Student: The target is ribonuclease VapC, and the binder is a nanobody. The structures and the changes in binding discussed here are all computed by prediction; nothing was measured in a lab. Residues are numbered sequentially along each chain, not by an antibody scheme.

Target sequence: MKLLDTSVLIHLQREWTRDEDGPVHAYLRDHGSEEFSISVITSLEFLEGYAQVAEGERFLEPFPQIEVTRGVARSASRIRRSLRQRGEMIGDFDILIAATALVAGVPLVTDNTQHFERVEGLVMERYR
Starting nanobody: EVQLVESGGGLVQAGGSLRLSCVASGITYKIKEDAWYRQPPGNERDWVATILLVVKRYADSVKGRFTVSRDNAKNTLYLQMNSLEPEDTATYYCWDYKNKIWGQGTLVTVSS

The two are predicted to dock like this:
């Protein structure tokens, strides 16, 4: 199982809207036997862009959602403190997504490696 | 105008199989992303399966029993349903993500 970053879903939707077989579609095709999940934080960010929430929810249906548990919150607290001390802060939603991947013990699929590489112990994969 | 018509529903005994079809007309795009949903009596529509180009995704409740496929030459989406259980009883709908439209549905009844 791997966790998809919010930007991956946004890019997948764009490829689809534009009728393009782009890098996200190619990545999913190449990893067709793999299970992909998202954080509920990714659902928050993705659905925010929909006037009709049900449309966004249907797009998210293929992706199991991982909740923000107490364990994820504790992990996010440690990450945030570490990044602040190093002067390398990233967005709070990105911290929660990274914490979700760390607690679940799964790689994060993202194109935003410069932000997420600041998080110690996070395993990342790029889709392009 | 894009239209979707489902067929192949009916009454079947538990353990049986059915193959549903969804025929699309008026399609003008090459990247086809489609899904099957089902609505059990008195309940909300639930996701069943999605096909993204050639990549297939399934709800946990149907994984290993159901197979989604597409024949692009016929503009037809299929759902092969094996090892049917009474909880699979529902009206089955195809959904086209691009045009954001539903078909009219086909009823599947699985008797015990």
């Amino acid at each position: 199982m791997k966790l998809l970053d919010t930007s991956v879903l946004i890019h997948l939707q764009r490829e689809w809207t534009r009728d393009e077989d782009g890098p996200v579609h190619a990545y999913l095709r190449d990893h067709g036997s793999e299970e992909f999940s998202i954080s509920v934080i990714t659902s928050l960010e993705f659905l925010e862009g929909y006037a009709q929430v049900a449309e966004g929810e249907r797009f998210l249906e293929p992706f199991p959602q991982i909740e923000v548990t107490r364990g994820v919150a504790r992990s996010a607290s440690r990450i945030r403190r570490s990044l602040r001390q190093r002067g390398e802060m990233i967005g709070d939603f990105d911290i929660l997504i990274a914490a979700t991947a760390l607690v679940a013990g799964v790689p994060l699929v993202t194109d935003n490696t410069q932000h997420f590489e600041r998080v110690e112990g996070l395993v990342m994969e790029r889709y392009r | 105008e894009v239209q979707l018509v489902e067929s192949g529903g009916g009454l079947v005994q538990a353990g049986g199989s059915l193959r549903l079809s969804c025929v699309a007309s008026g399609i003008t795009y090459k990247i086809k992303e489609d899904a099957w949903y089902r609505q059990p009596p008195g309940n909300e529509r639930d996701w069943v399966a999605t096909i993204l180009l050639v990549v297939k995704r399934y709800a946990d409740s149907v994984k290993g029993r159901f197979t989604v496929s597409r024949d692009n030459a016929k503009n037809t989406l299929y759902l092969q349903m094996n090892s049917l259980e009474p909880e699979d009883t529902a009206t089955y709908y195809c959904w086209d993500y691009k045009n954001k439209i539903w078909g009219q549905g086909t009823l599947v009844t699985v008797s015990s």

The first trial changes one residue in CDR3, Tyr97Ile. How does this replacement fare?

Tutor: It ranks worse, so the starting design remains the current lead. The binder's Tyr97 lies against the target's Trp16, Arg58 and Phe59, and its side chain hydrogen-bonds to the backbone of Arg58. With Ile97, the model no longer places the residue confidently. A likely reason is that isoleucine has neither the aromatic ring nor the hydroxyl group of tyrosine.

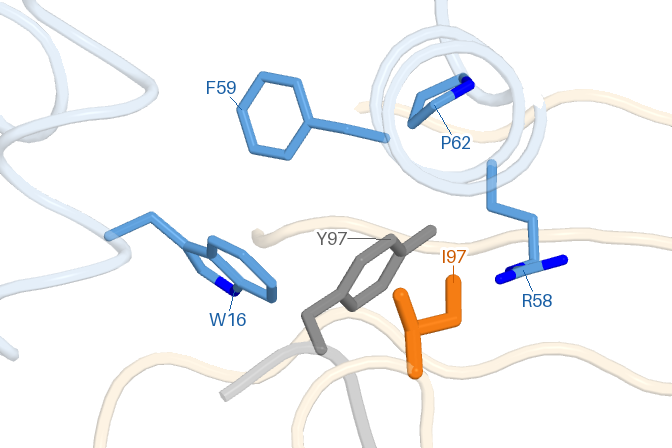
Tyr97Ile, with the old side chain in gray, the new one in orange and target residues Trp16, Arg58, Phe59 and Pro62 in blue. In every panel, a dashed line is a polar contact in that particular model; only those that persist from model to model count as bonds in the text.

Student: Next is CDR2, still in the starting design: Arg57Leu. What happens when that charge goes?

Tutor: Predicted affinity is higher, and Leu57 is carried forward in the new current lead. Both side chains rest on the target's Pro62, but leucine is probably the better match for a nonpolar proline. Elsewhere, the binder's Tyr37 gains a hydrogen bond to the target's Glu61, while Val55 loses its contact with Arg29.

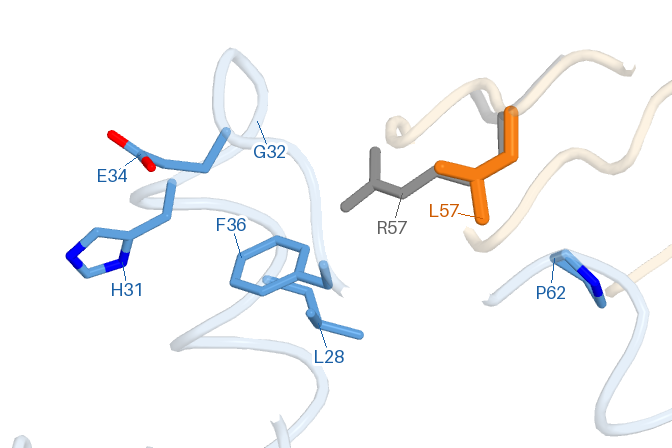
Arg57Leu, shown with target residues including Leu28, Glu34, Phe36 and Pro62.

Student: The third trial makes two replacements in CDR2 together, Leu53Tyr and Val55Ile. Do larger side chains help there?

Tutor: Not as a pair: this design comes out behind in the prediction, and the current lead stays. Tyr53 keeps the contact with the target's His25 and adds Arg29; Ile55 keeps Leu28 and adds Phe36. Yet in CDR1, Lys30 and Ile31 both lose their backbone hydrogen bonds to the target's Asp19. That loss may outweigh the added contacts, but the trial cannot say which replacement is responsible.

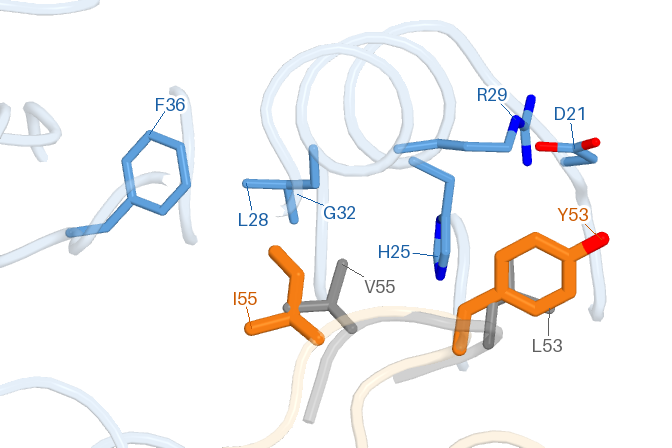
Leu53Tyr and Val55Ile, with target residues including Asp21, His25, Leu28, Arg29 and Phe36.

Student: Lys30Arg, in CDR1, keeps the positive charge. Is it a neutral swap?

Tutor: No, it is predicted to be damaging, and Lys30 stays. In the current lead, the backbone of Lys30 hydrogen-bonds to the target's Asp19. Arg30 has no lasting contact with the target, and neighboring Ile31 loses its own backbone hydrogen bond to Asp19. Lys32 moves against Asp19 instead, apparently without making up the difference. The bulkier arginine may disturb how this loop settles, since charge alone cannot explain the result.

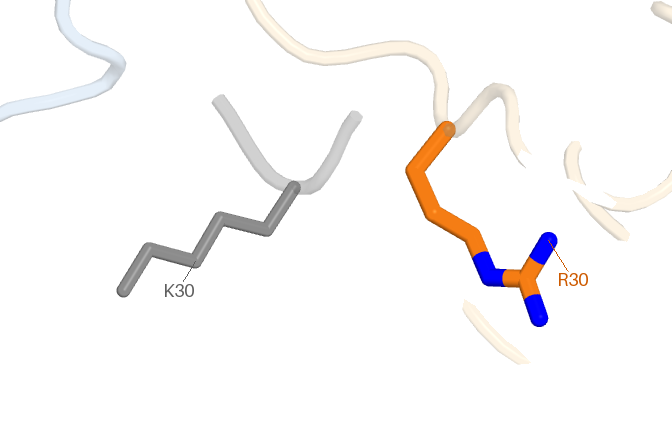
Lys30Arg, with the old binder laid onto the new pose; no target residue is close enough to be drawn.

Student: Leu52Val is a smaller step, trimming a nonpolar side chain in CDR2. Does the model notice?

Tutor: It does: the variant is a poorer predicted binder, and Leu52 is retained. Leu52 sits against the target's Trp16, whereas Val52 loses that contact and only grazes His25. The shorter side chain probably leaves the tryptophan less well covered. Tyr97 gains a hydrogen bond to the backbone of Arg58, but the ranking still falls.

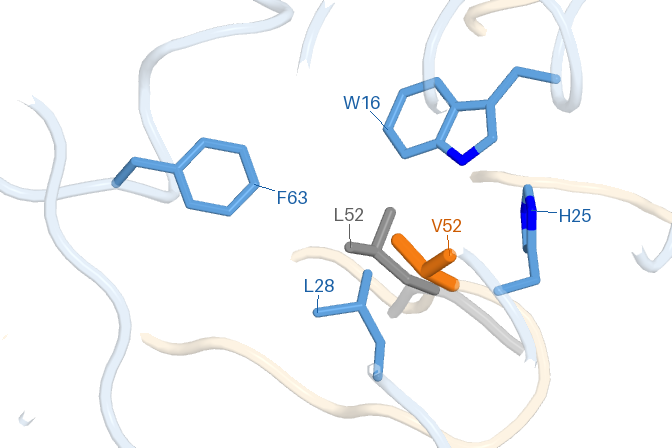
Leu52Val, with target residues Trp16, His25, Leu28 and Phe63.

Student: Now two aromatic-for-aromatic replacements at once, Tyr29Trp in CDR1 and Trp95Phe in CDR3. Are they interchangeable?

Tutor: Together they rank worse, so neither is kept. Phe95 still lies on the target's Arg58, as Trp95 did. Tyr29 touches Asp19, but Trp29 finds no lasting partner, and the backbone hydrogen bonds from Lys30 and Ile31 to Asp19 disappear. A new salt bridge from Lys32 to Asp19 does not rescue the design. The disturbed CDR1 contacts are a plausible cause, though the two replacements were never separated.

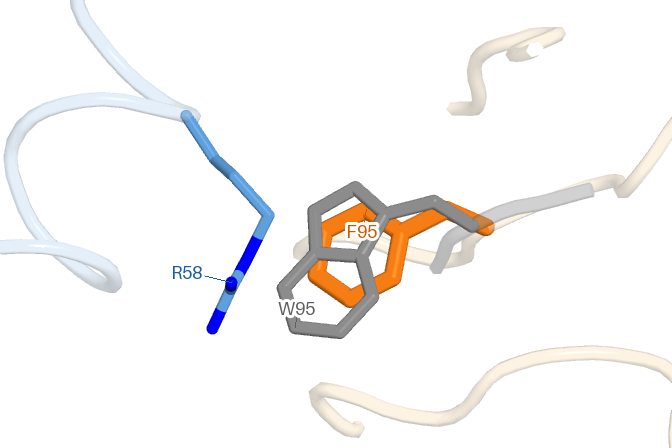
The Trp95Phe replacement beside the target's Arg58.

Student: Val54Thr, in CDR2, exchanges a nonpolar side chain for a polar one of similar size. What does that do?

Tutor: It comes out ahead in the prediction, and Thr54 joins Leu57 in the current lead. Val54 rests on the target's Arg29, while Thr54 hardly meets it, so direct contact does not explain the gain. Threonine may simply be more comfortable than valine beside a charged residue. Tyr97 also regains its hydrogen bond to the backbone of Arg58.

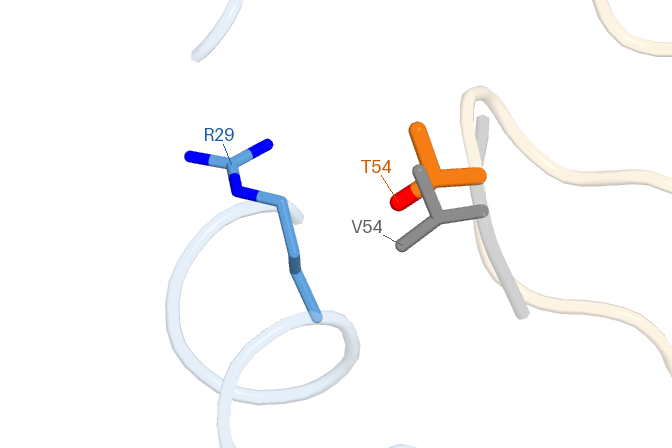
Val54Thr beside the target's Arg29.

Student: Back to position 57, with Leu57Phe. Is there room for a ring?

Tutor: There seems to be: this is a better predicted binder, and Phe57 replaces Leu57 in the current lead. Leu57 touches only Pro62 of the target, while Phe57 covers both Pro62 and Phe63. The larger aromatic surface likely suits this nonpolar patch. The gain comes even though Tyr37 gives up its hydrogen bond to Glu61.

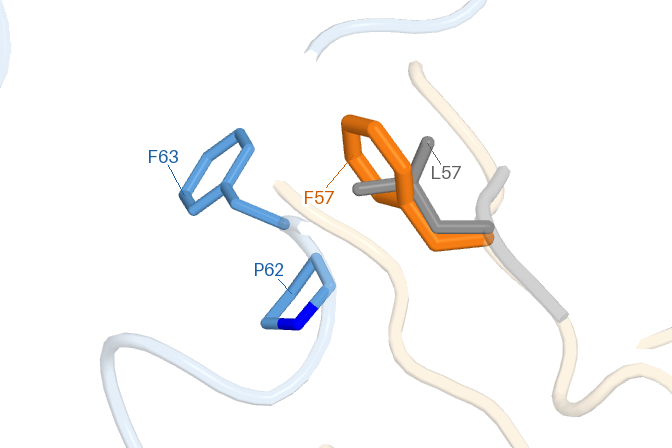
Leu57Phe, with target residues Pro62 and Phe63.

Student: Position 97 returns with Tyr97Asn. Can a small polar side chain stand in for tyrosine?

Tutor: Not in this setting: predicted affinity is lower, and Tyr97 stays. Asn97 keeps the contact with the target's Trp16 but loses Arg58 and Phe59, along with the hydrogen bond to Arg58's backbone. Its smaller side chain probably covers too little of the site. The salt bridge between the binder's Lys100 and the target's Glu55 is lost as well.

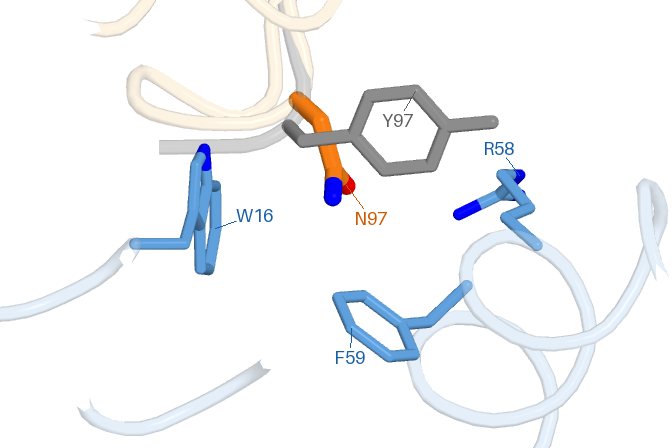
Tyr97Asn, with target residues Trp16, Arg58 and Phe59.

Student: What about a long side chain instead, Tyr97Arg?

Tutor: This also ranks worse, leaving the current lead unchanged. Arg97 holds on to much of what Tyr97 does, touching Trp16 and Phe59 and hydrogen-bonding to the backbone of Arg58. It loses only the packing against Arg58's side chain. One possible reason is that two positive charges sit uneasily so close together.

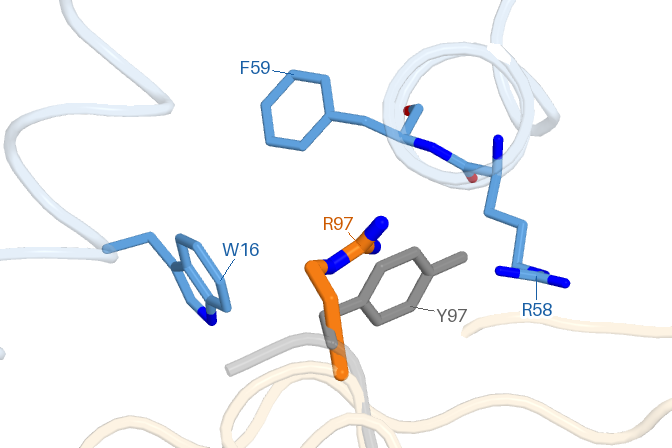
Tyr97Arg, with target residues Trp16, Arg58 and Phe59.

Student: Phe57Ile keeps position 57 nonpolar but removes the ring. Is that enough?

Tutor: It is not; the variant comes out behind, and Phe57 is retained. Ile57 still meets the target's Pro62 but no longer reaches Phe63. Tyr37 recovers its hydrogen bond to Glu61, which evidently does not compensate. The smaller nonpolar surface is the likely weakness.

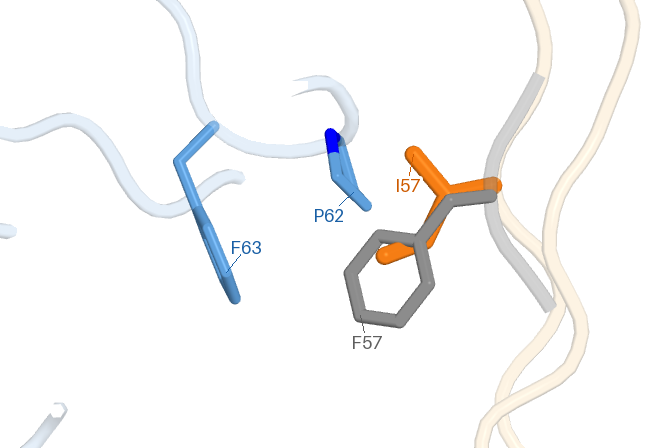
Phe57Ile, with target residues Pro62 and Phe63.

Student: Leu52Gly removes the side chain at position 52 altogether. Does the interface tolerate it?

Tutor: It is predicted to be damaging, so Leu52 stays. Leu52's contact with the target's Trp16 vanishes, and Gly52 makes no lasting contact of its own. As with valine here, the likely cost is lost nonpolar cover over the tryptophan.

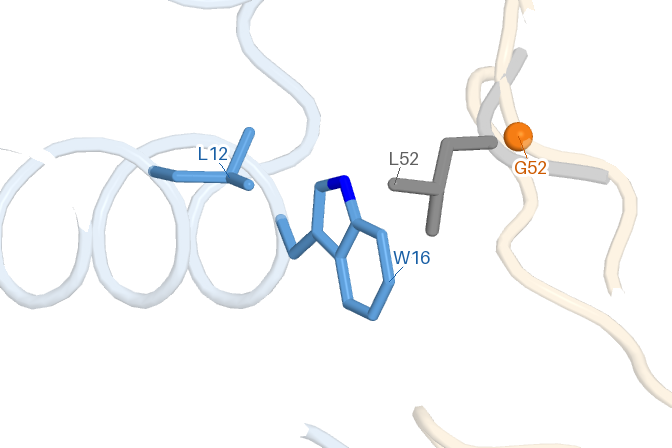
Leu52Gly, with target residues Leu12 and Trp16.

Student: Two CDR2 replacements come together next, Thr50Ser and Thr54Ile. How do they do?

Tutor: Predicted affinity is far lower, and both threonines remain. Ser50 only skims the target's Pro62, where Thr50 rests firmly; losing a methyl group may weaken that contact. Ile54, by contrast, packs more fully on Arg29 than Thr54 does, so more contact there does not bring a better ranking. The size of the drop cannot be assigned to either replacement.

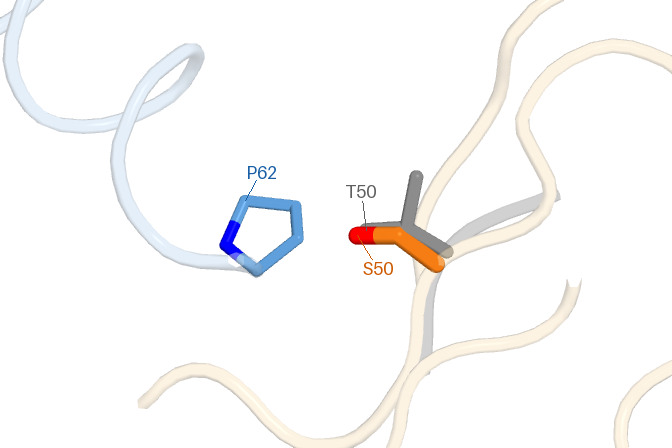
The Thr50Ser replacement beside the target's Pro62.

Student: Phe57Gly takes position 57 down to bare backbone. What is left?

Tutor: A design that ranks worse, so Phe57 is kept. Gly57 forms a backbone-to-backbone hydrogen bond with the target's Pro62, but the nonpolar cover over Pro62 and Phe63 is gone, which probably hurts. The whole binder also shifts: Glu33 loses its hydrogen bond to His25, and Trp47 leaves Pro62, while Ile31 gains Trp16. The result therefore reflects more than one position.

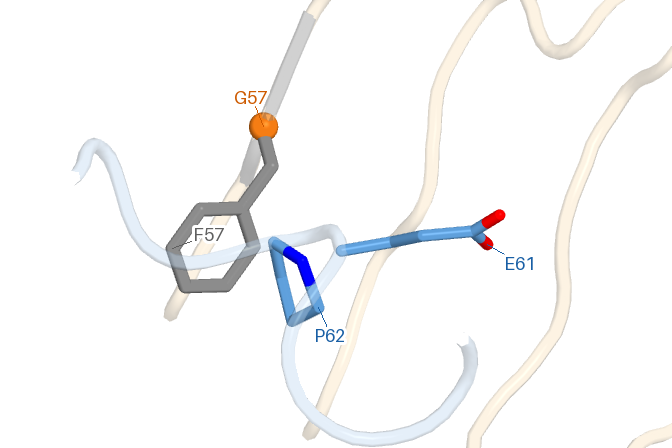
Phe57Gly, with the old binder laid onto the new pose and target residues Glu61 and Pro62.

Student: Tyr97Asn now comes back paired with Glu33His in CDR1. Does the partner matter?

Tutor: Apparently so: the pair is predicted to be advantageous, and both replacements enter the current lead. Glu33 touches the target's Trp16 and hydrogen-bonds to His25. His33 does both and also meets Phe59, where an aromatic ring may fit well. Asn97 again keeps only Trp16, but Ile31 now touches Trp16 too. Since Asn97 alone ranks worse, its acceptance depends on the new setting; Glu33His was not tried alone.

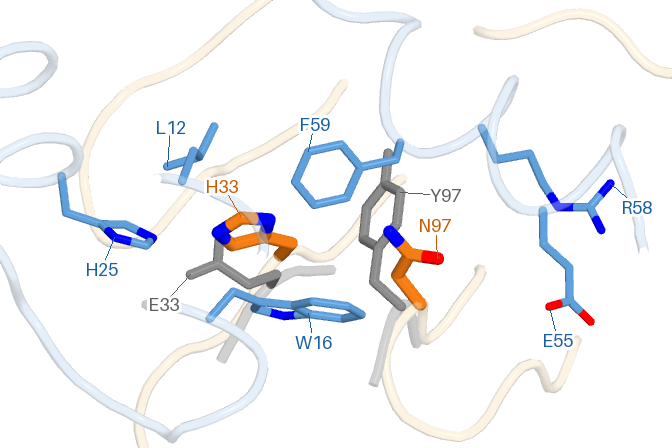
Glu33His and Tyr97Asn, with target residues including Trp16, His25, Arg58 and Phe59.

Student: With His33 in place, Asn97Arg tests the longer side chain again. Does arginine do better now?

Tutor: No, it is a poorer predicted binder, and Asn97 stays. Arg97 gains contact with the target's Phe59 and a hydrogen bond to Arg58's backbone, yet the ranking falls. Trp102 also loses its contact with Arg58. Crowding positive charge near Arg58 again offers a possible explanation.

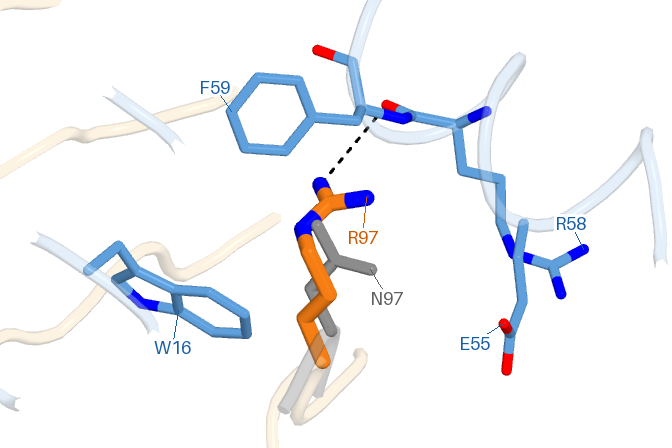
Asn97Arg, with target residues Trp16, Glu55, Arg58 and Phe59.

Student: Which design stands at the end, then?

Tutor: The one carrying Glu33His, Val54Thr, Arg57Phe and Tyr97Asn. Its predicted affinity is far higher than that of the starting nanobody, and the model is confident of its interface.

Final nanobody: EVQLVESGGGLVQAGGSLRLSCVASGITYKIKHDAWYRQPPGNERDWVATILLTVKFYADSVKGRFTVSRDNAKNTLYLQMNSLEPEDTATYYCWDNKNKIWGQGTLVTVSS

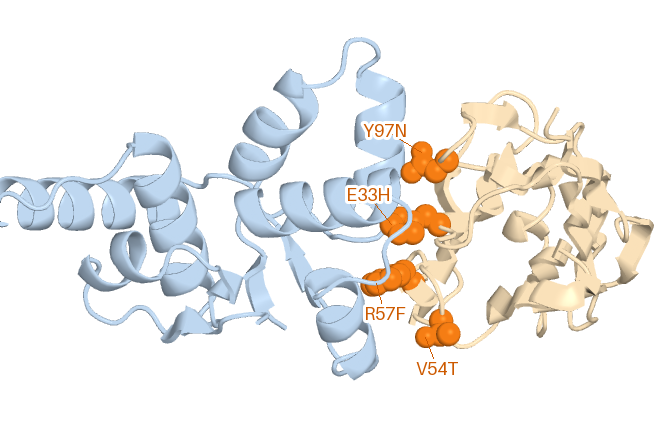
The whole final complex, with the target in pale blue, the binder in pale orange and the side chains that differ from the start as orange spheres.

Student: What does this target want from a binder?

Tutor: The predictions favor a broad nonpolar side chain at position 57, over the target's Pro62 and Phe63: phenylalanine ranks above leucine, and leucine above arginine, while isoleucine and glycine both fall behind phenylalanine. Position 52 favors leucine near Trp16 and His25; valine and glycine are too small. Threonine is preferred to valine at 54, beside Arg29.

In CDR1, Lys30 is worth keeping, because its backbone and that of Ile31 hold Asp19. Positions 33 and 97 should be chosen together: tyrosine suits 97 when 33 is glutamate, while asparagine is accepted alongside His33. Arginine at 97 is best avoided, having ranked worse in both settings.

Some advice stays tentative. Thr50, Leu53, Val55, Tyr29 and Trp95 were changed only in losing pairs, so keeping them is cautious rather than proven. Tyr37 and Trp47, which meet Glu61, and Lys63, which pairs with Glu35, were never varied. Finally, counting contacts is a poor guide here: several replacements gain them and still rank worse.